Interviewer: The target is a superoxide dismutase copper/zinc binding domain-containing protein from Schistosomatidae.

Target sequence: MMLYIYILLFITNVKGSGRFPQCFQNVHSIASFIGPQYSGNVYFTKHGSSLTVTGHLSGFPRYTWLGVHIHEYGALGNGCNDAGPHFNPFNSDHGGLTGSPRHPGDFGNHYVDQNGILTLDFNVDISSITKFNGFLGRALVIHEKEDDLGTMGNDGSRKTGNSGKRLTCAVVGVWKAP

Starting minibinder: MEEEEEYEDEDEDVDEDELDEMIFALQSIKMKLYEMAASKDISKKRKKKMYKMIKKLKKMVKKIIEKLEE

Here is the predicted structure of the unmutated complex.
Amino acid sequence: MMLYIYILLFITNVKGSGRFPQCFQNVHSIASFIGPQYSGNVYFTKHGSSLTVTGHLSGFPRYTWLGVHIHEYGALGNGCNDAGPHFNPFNSDHGGLTGSPRHPGDFGNHYVDQNGILTLDFNVDISSITKFNGFLGRALVIHEKEDDLGTMGNDGSRKTGNSGKRLTCAVVGVWKAP
Amino acid sequence: MEEEEEYEDEDEDVDEDELDEMIFALQSIKMKLYEMAASKDISKKRKKKMYKMIKKLKKMVKKIIEKLEE
Repeated sequence: MMLYIYILLFITNVKGSGRFPQCFQNVHSIASFIGPQYSGNVYFTKHGSSLTVTGHLSGFPRYTWLGVHIHEYGALGNGCNDAGPHFNPFNSDHGGLTGSPRHPGDFGNHYVDQNGILTLDFNVDISSITKFNGFLGRALVIHEKEDDLGTMGNDGSRKTGNSGKRLTCAVVGVWKAP
Repeated sequence: MEEEEEYEDEDEDVDEDELDEMIFALQSIKMKLYEMAASKDISKKRKKKMYKMIKKLKKMVKKIIEKLEE
């Protein structure tokens, strides 16, 4: 009995007693766009169930709004087509950054300034996709055209927002804390 | 009845920063029209008018950019 109690006290004194480390708790992420034409980093900074997405990417056509989405697979071949469709674990229709319906990775439109710099600076709630480890291991894809936010009443609008071709993509990988 | 009285601003050297801001403003109006068209309370007729305005704004922005670049 005394030895059993001692063993239990030993176990309960271990940091994180009886719970395994949450390997995805407070995981920050990065999508690194590396290429001659499109380059820069996008940071996904996690605070609770909120994800702050920030980045400056160069090489884009200036003076335009471009659709930005998370696609299902972290595969970047065939001009980003290997990334597959939008990440859609709930079989929702396409939408914008806010509102409903939407895919969890529907990030809406972001502006390219006079220097060809695409700036991302927004928040997204990921509480619904915690069991999927958020966006980790998937692809962030920048499109050639603006996203119609699911408003046009056709199949393309409901599936993709008619954002056109995929200009560039990057895997959403684990990153260090800021 | 449509008389053109405006004679200004041809060979005027336009501040590029002002034109950049004007393009951003027009593009921002276009994005707001997309958001309004996504509203559940918008009639089909009004949604059609918004899409026509979006198309017009795209043409306006294209013309301004073309004038800036040559």

Designer: Every structure and outcome here comes from a computed prediction, not from a laboratory measurement.

Interviewer: What does K30R do in the binder's first helix?

Designer: The modelled interface improves greatly, and this design becomes the parent. Lysine lies against the target's E146 and forms a salt bridge with it; arginine keeps just the bridge. Elsewhere, binder Q27 gains a backbone hydrogen bond with target W65, while binder K58 loses its own bridge to E146. Arginine's broad charged group may let the helix settle better, though the contacts hardly explain so large a gain.

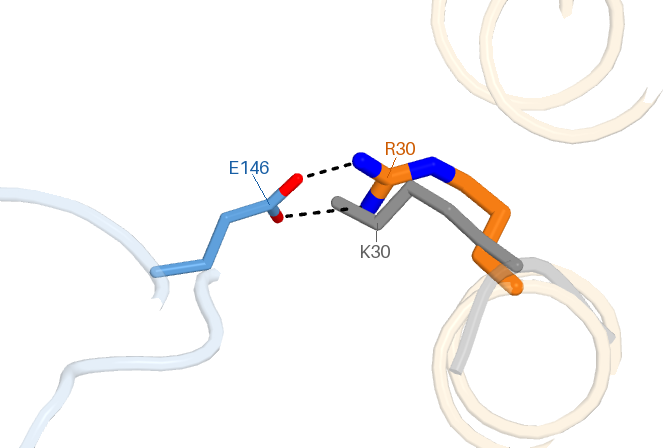
K30R beside target E146, with the old side chain in gray, the new one in orange and the target in blue. In every panel, a dashed line is a polar contact in that particular model; the description keeps to bonds found in a majority of the models.

Interviewer: And F24D, in the same helix?

Designer: Predicted binding is much improved, so the edit is carried forward. Phenylalanine rests against target Y111. Aspartate keeps that contact and adds a hydrogen bond to it. Tyrosine offers a hydroxyl as well as a ring, and a small acceptor seems to suit this spot better than a large hydrophobic group.

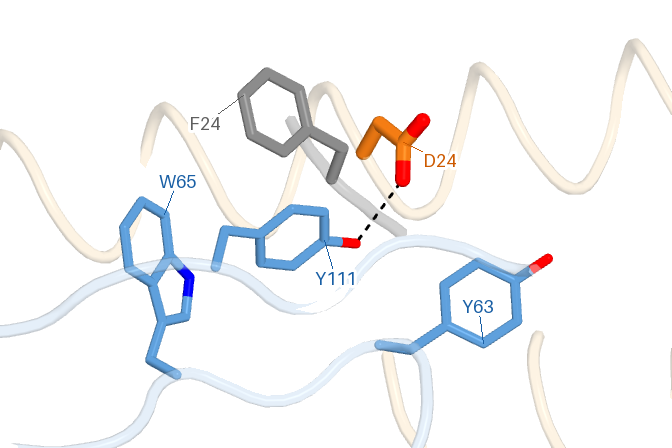
F24D with target residues Y63, W65 and Y111.

Interviewer: How does the neighbouring edit I23L fare?

Designer: It is predicted to impair binding, and the parent keeps I23. Both side chains lie against target Y63, so the contacts do not account for the difference. Isoleucine branches closer to the backbone, which may fit that ring better.

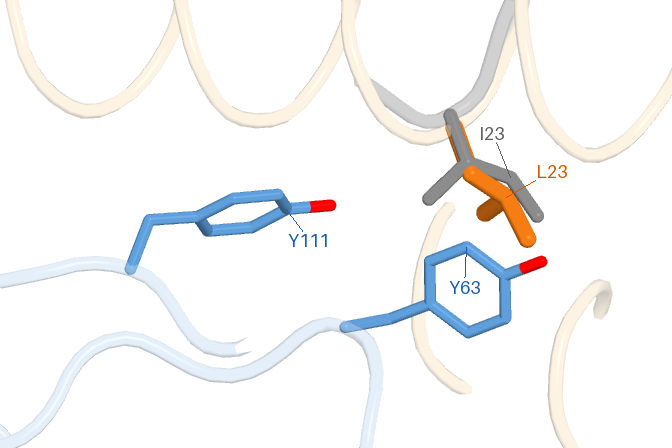
I23L with target residues Y63 and Y111.

Interviewer: What about Q27F, a turn further along?

Designer: The modelled interface deteriorates sharply, so Q27 stays. Glutamine hydrogen-bonds to the backbone of target Y63, has the backbone bond with W65, and sits against W65 and Y111. Phenylalanine touches W65 and N109 but makes neither bond, and the binder shifts. Binder D20 leaves target Y63 and Q114 to bond with Y111, D24 loses its bond to Y111, and binder E16 and L19 come into contact. An extra ring apparently cannot replace the polar contacts that position this helix.

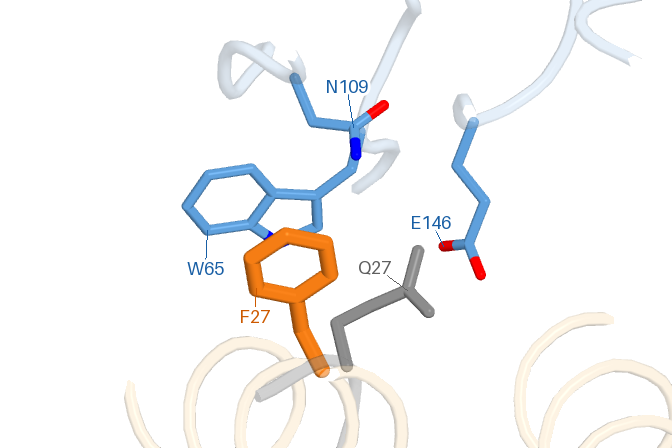
Q27F with target W65, N109 and E146, the old binder overlaid on the new pose.

Interviewer: What happens with M31W, also in the first helix?

Designer: Predicted binding is greatly reduced, and the edit is dropped. Methionine fits against target W65, N109 and E146. Tryptophan keeps the first two and trades E146 for L149. Its rigid double ring is probably too bulky for a place that accommodates a slender, flexible chain.

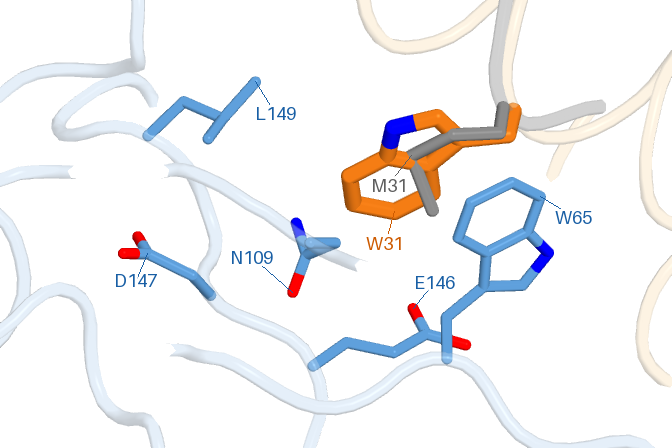
M31W with target W65, N109, E146, D147 and L149.

Interviewer: And Y34L together with Y51L, one in each helix?

Designer: The pair is predicted to improve binding, and both edits join the parent. At binder position 34, leucine keeps tyrosine's contact with target D148 and exchanges M152 for L149. At 51, a hydrogen bond to target T151 goes, and leucine only grazes T151 and M152. Meanwhile binder K40 reaches target S100, and binder K47 settles against T151 and bonds to its backbone. Smaller side chains may let this target loop sit closer, but neither edit can be credited alone.

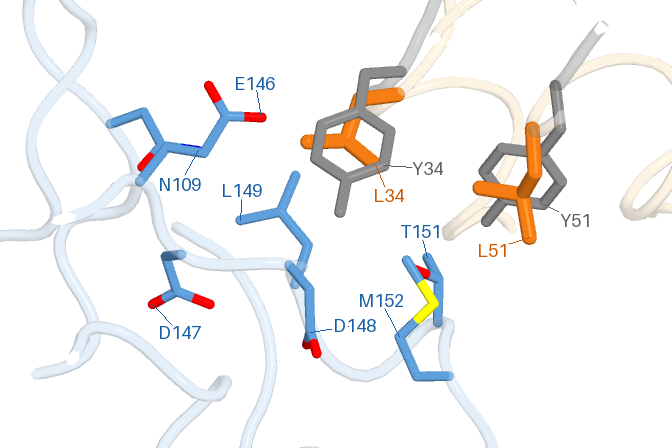
Y34L and Y51L with target residues including D148, L149, T151 and M152.

Interviewer: What comes of M31Q with E35I, both in the first helix?

Designer: Predicted binding is essentially unchanged, and the parent stands. Glutamine keeps methionine's contacts with target W65 and N109 and adds hydrogen bonds to N109 and E146. Binder position 35 only brushes target L149 with either side chain, and binder L34 moves from D148 to E146.

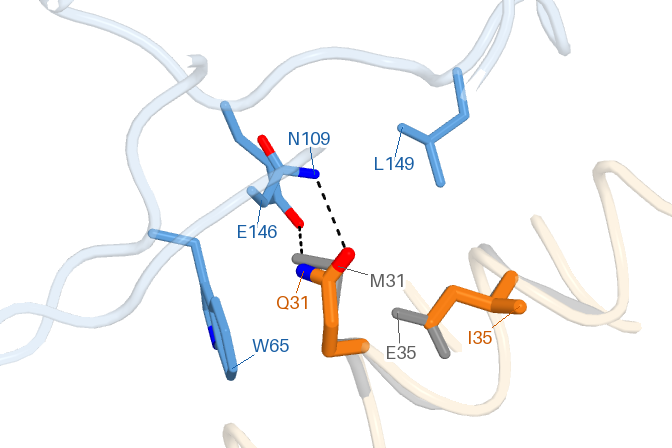
M31Q and E35I with target W65, N109, E146 and L149.

Interviewer: And M31Q by itself?

Designer: The modelled interface is about as good as the parent's, so M31 remains. Glutamine again lies against target W65 and N109, now bonding only to N109, and binder L34 gains contact with E146. The new bond may merely repay the cost of taking an amide out of water. Set beside tryptophan, this suggests that size and flexibility matter more here than polarity.

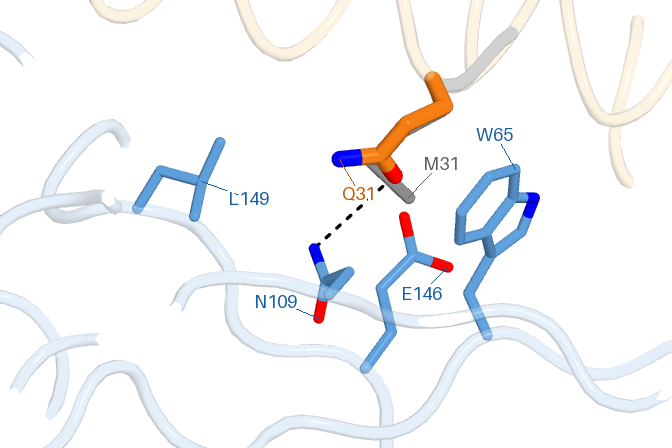
M31Q with target W65, N109, E146 and L149.

Interviewer: How does Q27R turn out?

Designer: It is predicted to impair binding severely and is not kept. Arginine loses both hydrogen bonds made at this position and only skims target Y63, W65 and Y111. Binder D20 also loses its hold on Y63 and Q114, although binder L51 gains contact with T151. With both phenylalanine and arginine faring badly, the site seems to need glutamine's particular length and neutral amide.

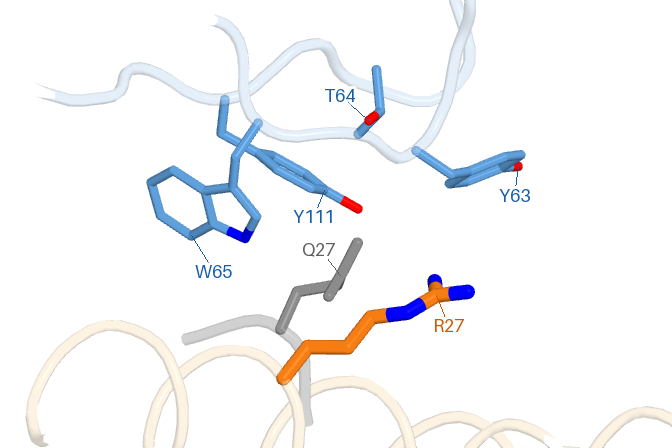
Q27R with target Y63, T64, W65 and Y111.

Interviewer: What about E69D, near the end of the second helix?

Designer: There is little change in predicted binding, and the parent keeps E69. Both acids form a salt bridge with target R62, so that pairing appears to tolerate a shorter side chain.

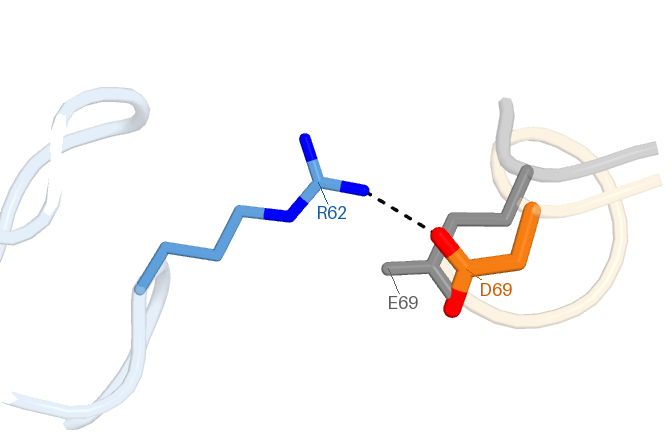
E69D with target R62.

Interviewer: What does R30S do in combination with M31Q?

Designer: The modelled interface holds roughly level, and neither edit is adopted. Serine gives up arginine's salt bridge to target E146 and has no lasting contact, while glutamine again touches W65 and bonds to N109. Binder L34 now meets E146, and binder K58 regains its bridge to that acid, which may compensate. Despite the earlier gain from K30R, arginine is dispensable in this setting.

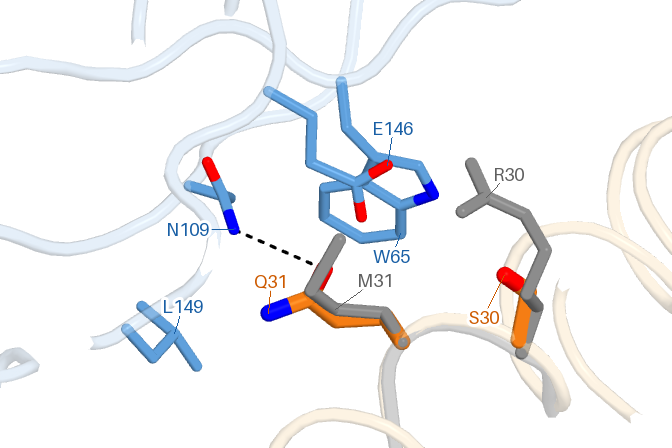
M31Q and R30S with target W65, N109, E146 and L149.

Interviewer: And I65T, in the second helix?

Designer: Predicted binding stays about the same, as does the parent. Isoleucine rests on target Y63, whereas the smaller threonine scarcely reaches it. Binder I23 and L68 also cover that tyrosine, perhaps making this contact expendable.

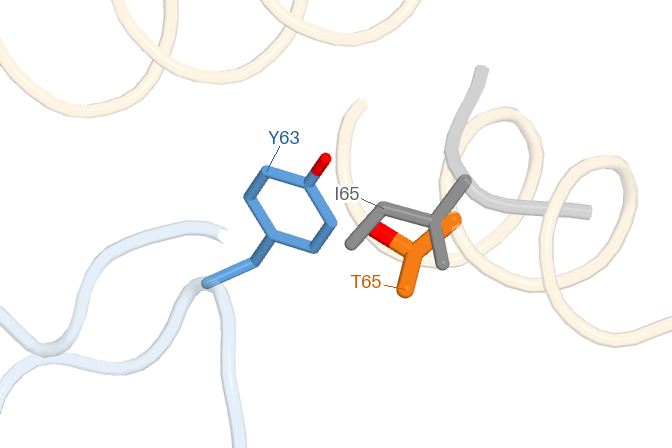
I65T with target Y63.

Interviewer: What is the effect of K47R, earlier in that helix?

Designer: It makes no appreciable difference to predicted binding, so K47 stays. Lysine touches target T151 and hydrogen-bonds to its backbone, while arginine makes only glancing contact. That bond probably contributes little on its own.

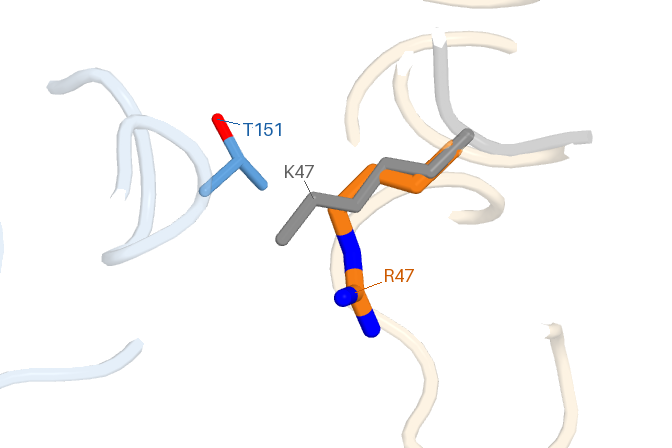
K47R with target T151.

Interviewer: How about M31Q with M36I, in the first helix?

Designer: This design leaves predicted binding about where it is, and the parent is retained. Glutamine once more preserves the contacts with target W65 and N109 and adds a bond to N109. Neither methionine nor isoleucine at binder position 36 engages the target consistently.

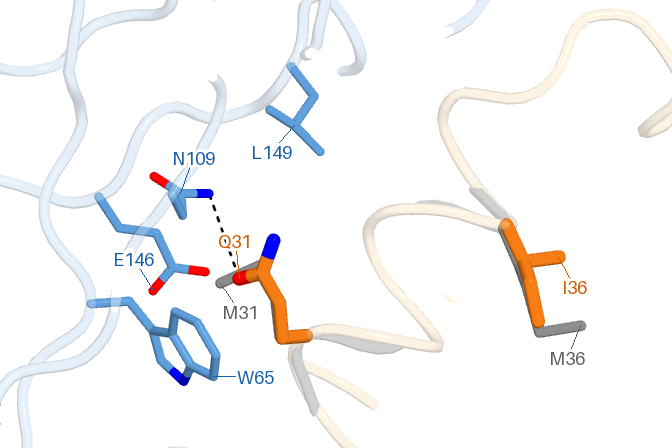
M31Q and M36I with target W65, N109, E146 and L149.

Interviewer: And M53E, in the second helix?

Designer: The modelled interface is neither clearly better nor worse, and the edit is left out. Neither side chain has a stable contact with the target. Binder K47 loses its bond to the backbone of target T151, another sign that this bond may matter little.

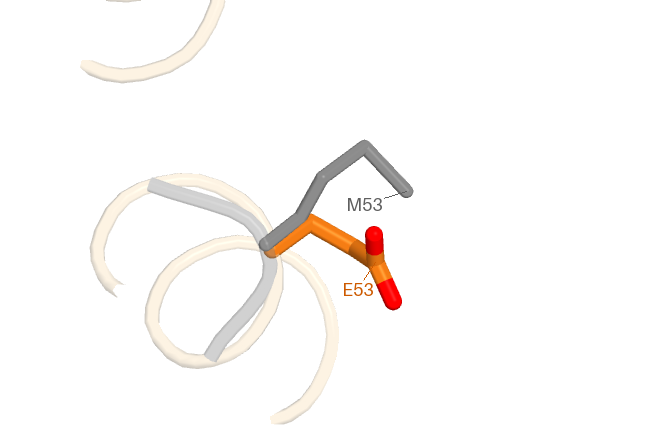
M53E, with no target residue near enough to be drawn.

Interviewer: Which design is best overall?

Designer: The one carrying F24D, K30R, Y34L and Y51L. Its predicted binding is greatly improved over the start, and its interface is modelled with confidence.

Final sequence: MEEEEEYEDEDEDVDEDELDEMIDALQSIRMKLLEMAASKDISKKRKKKMLKMIKKLKKMVKKIIEKLEE

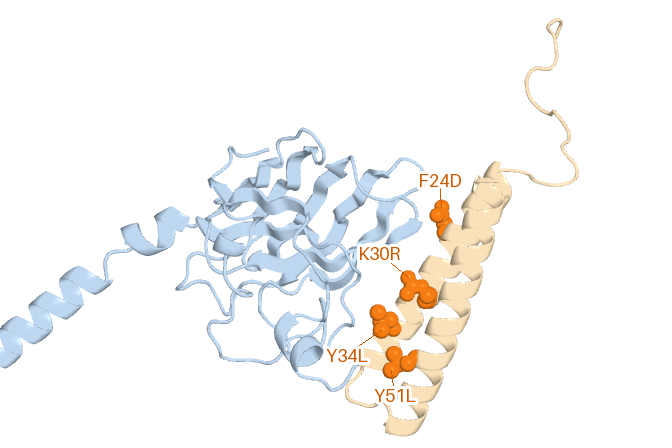
The whole final complex, with the target in pale blue, the binder in pale orange and the side chains that differ from the start as orange spheres.

Interviewer: So what does this target want from a binder?

Designer: The predictions favor a helix that meets the target's aromatic strand residues Y63, W65 and Y111 with well-placed polar groups. That means glutamine at binder position 27 and aspartate at 24, alongside D20, which bonds to Y63 but is never varied. Isoleucine is preferred to leucine at 23, and position 31 suits a slim, flexible chain, methionine or glutamine, against target W65 and N109.

Near the target loop from E146 to M152, leucines at binder positions 34 and 51 are favored as a pair over tyrosines. Arginine at 30 is preferred to lysine opposite E146, although serine is tolerated in a design with Q31 where K58 supplies the salt bridge. The second helix looks more forgiving, accepting arginine at 47, glutamate at 53, threonine at 65 and either acid at 69 opposite target R62. Above all, the predictions argue against phenylalanine or arginine at 27 and tryptophan at 31.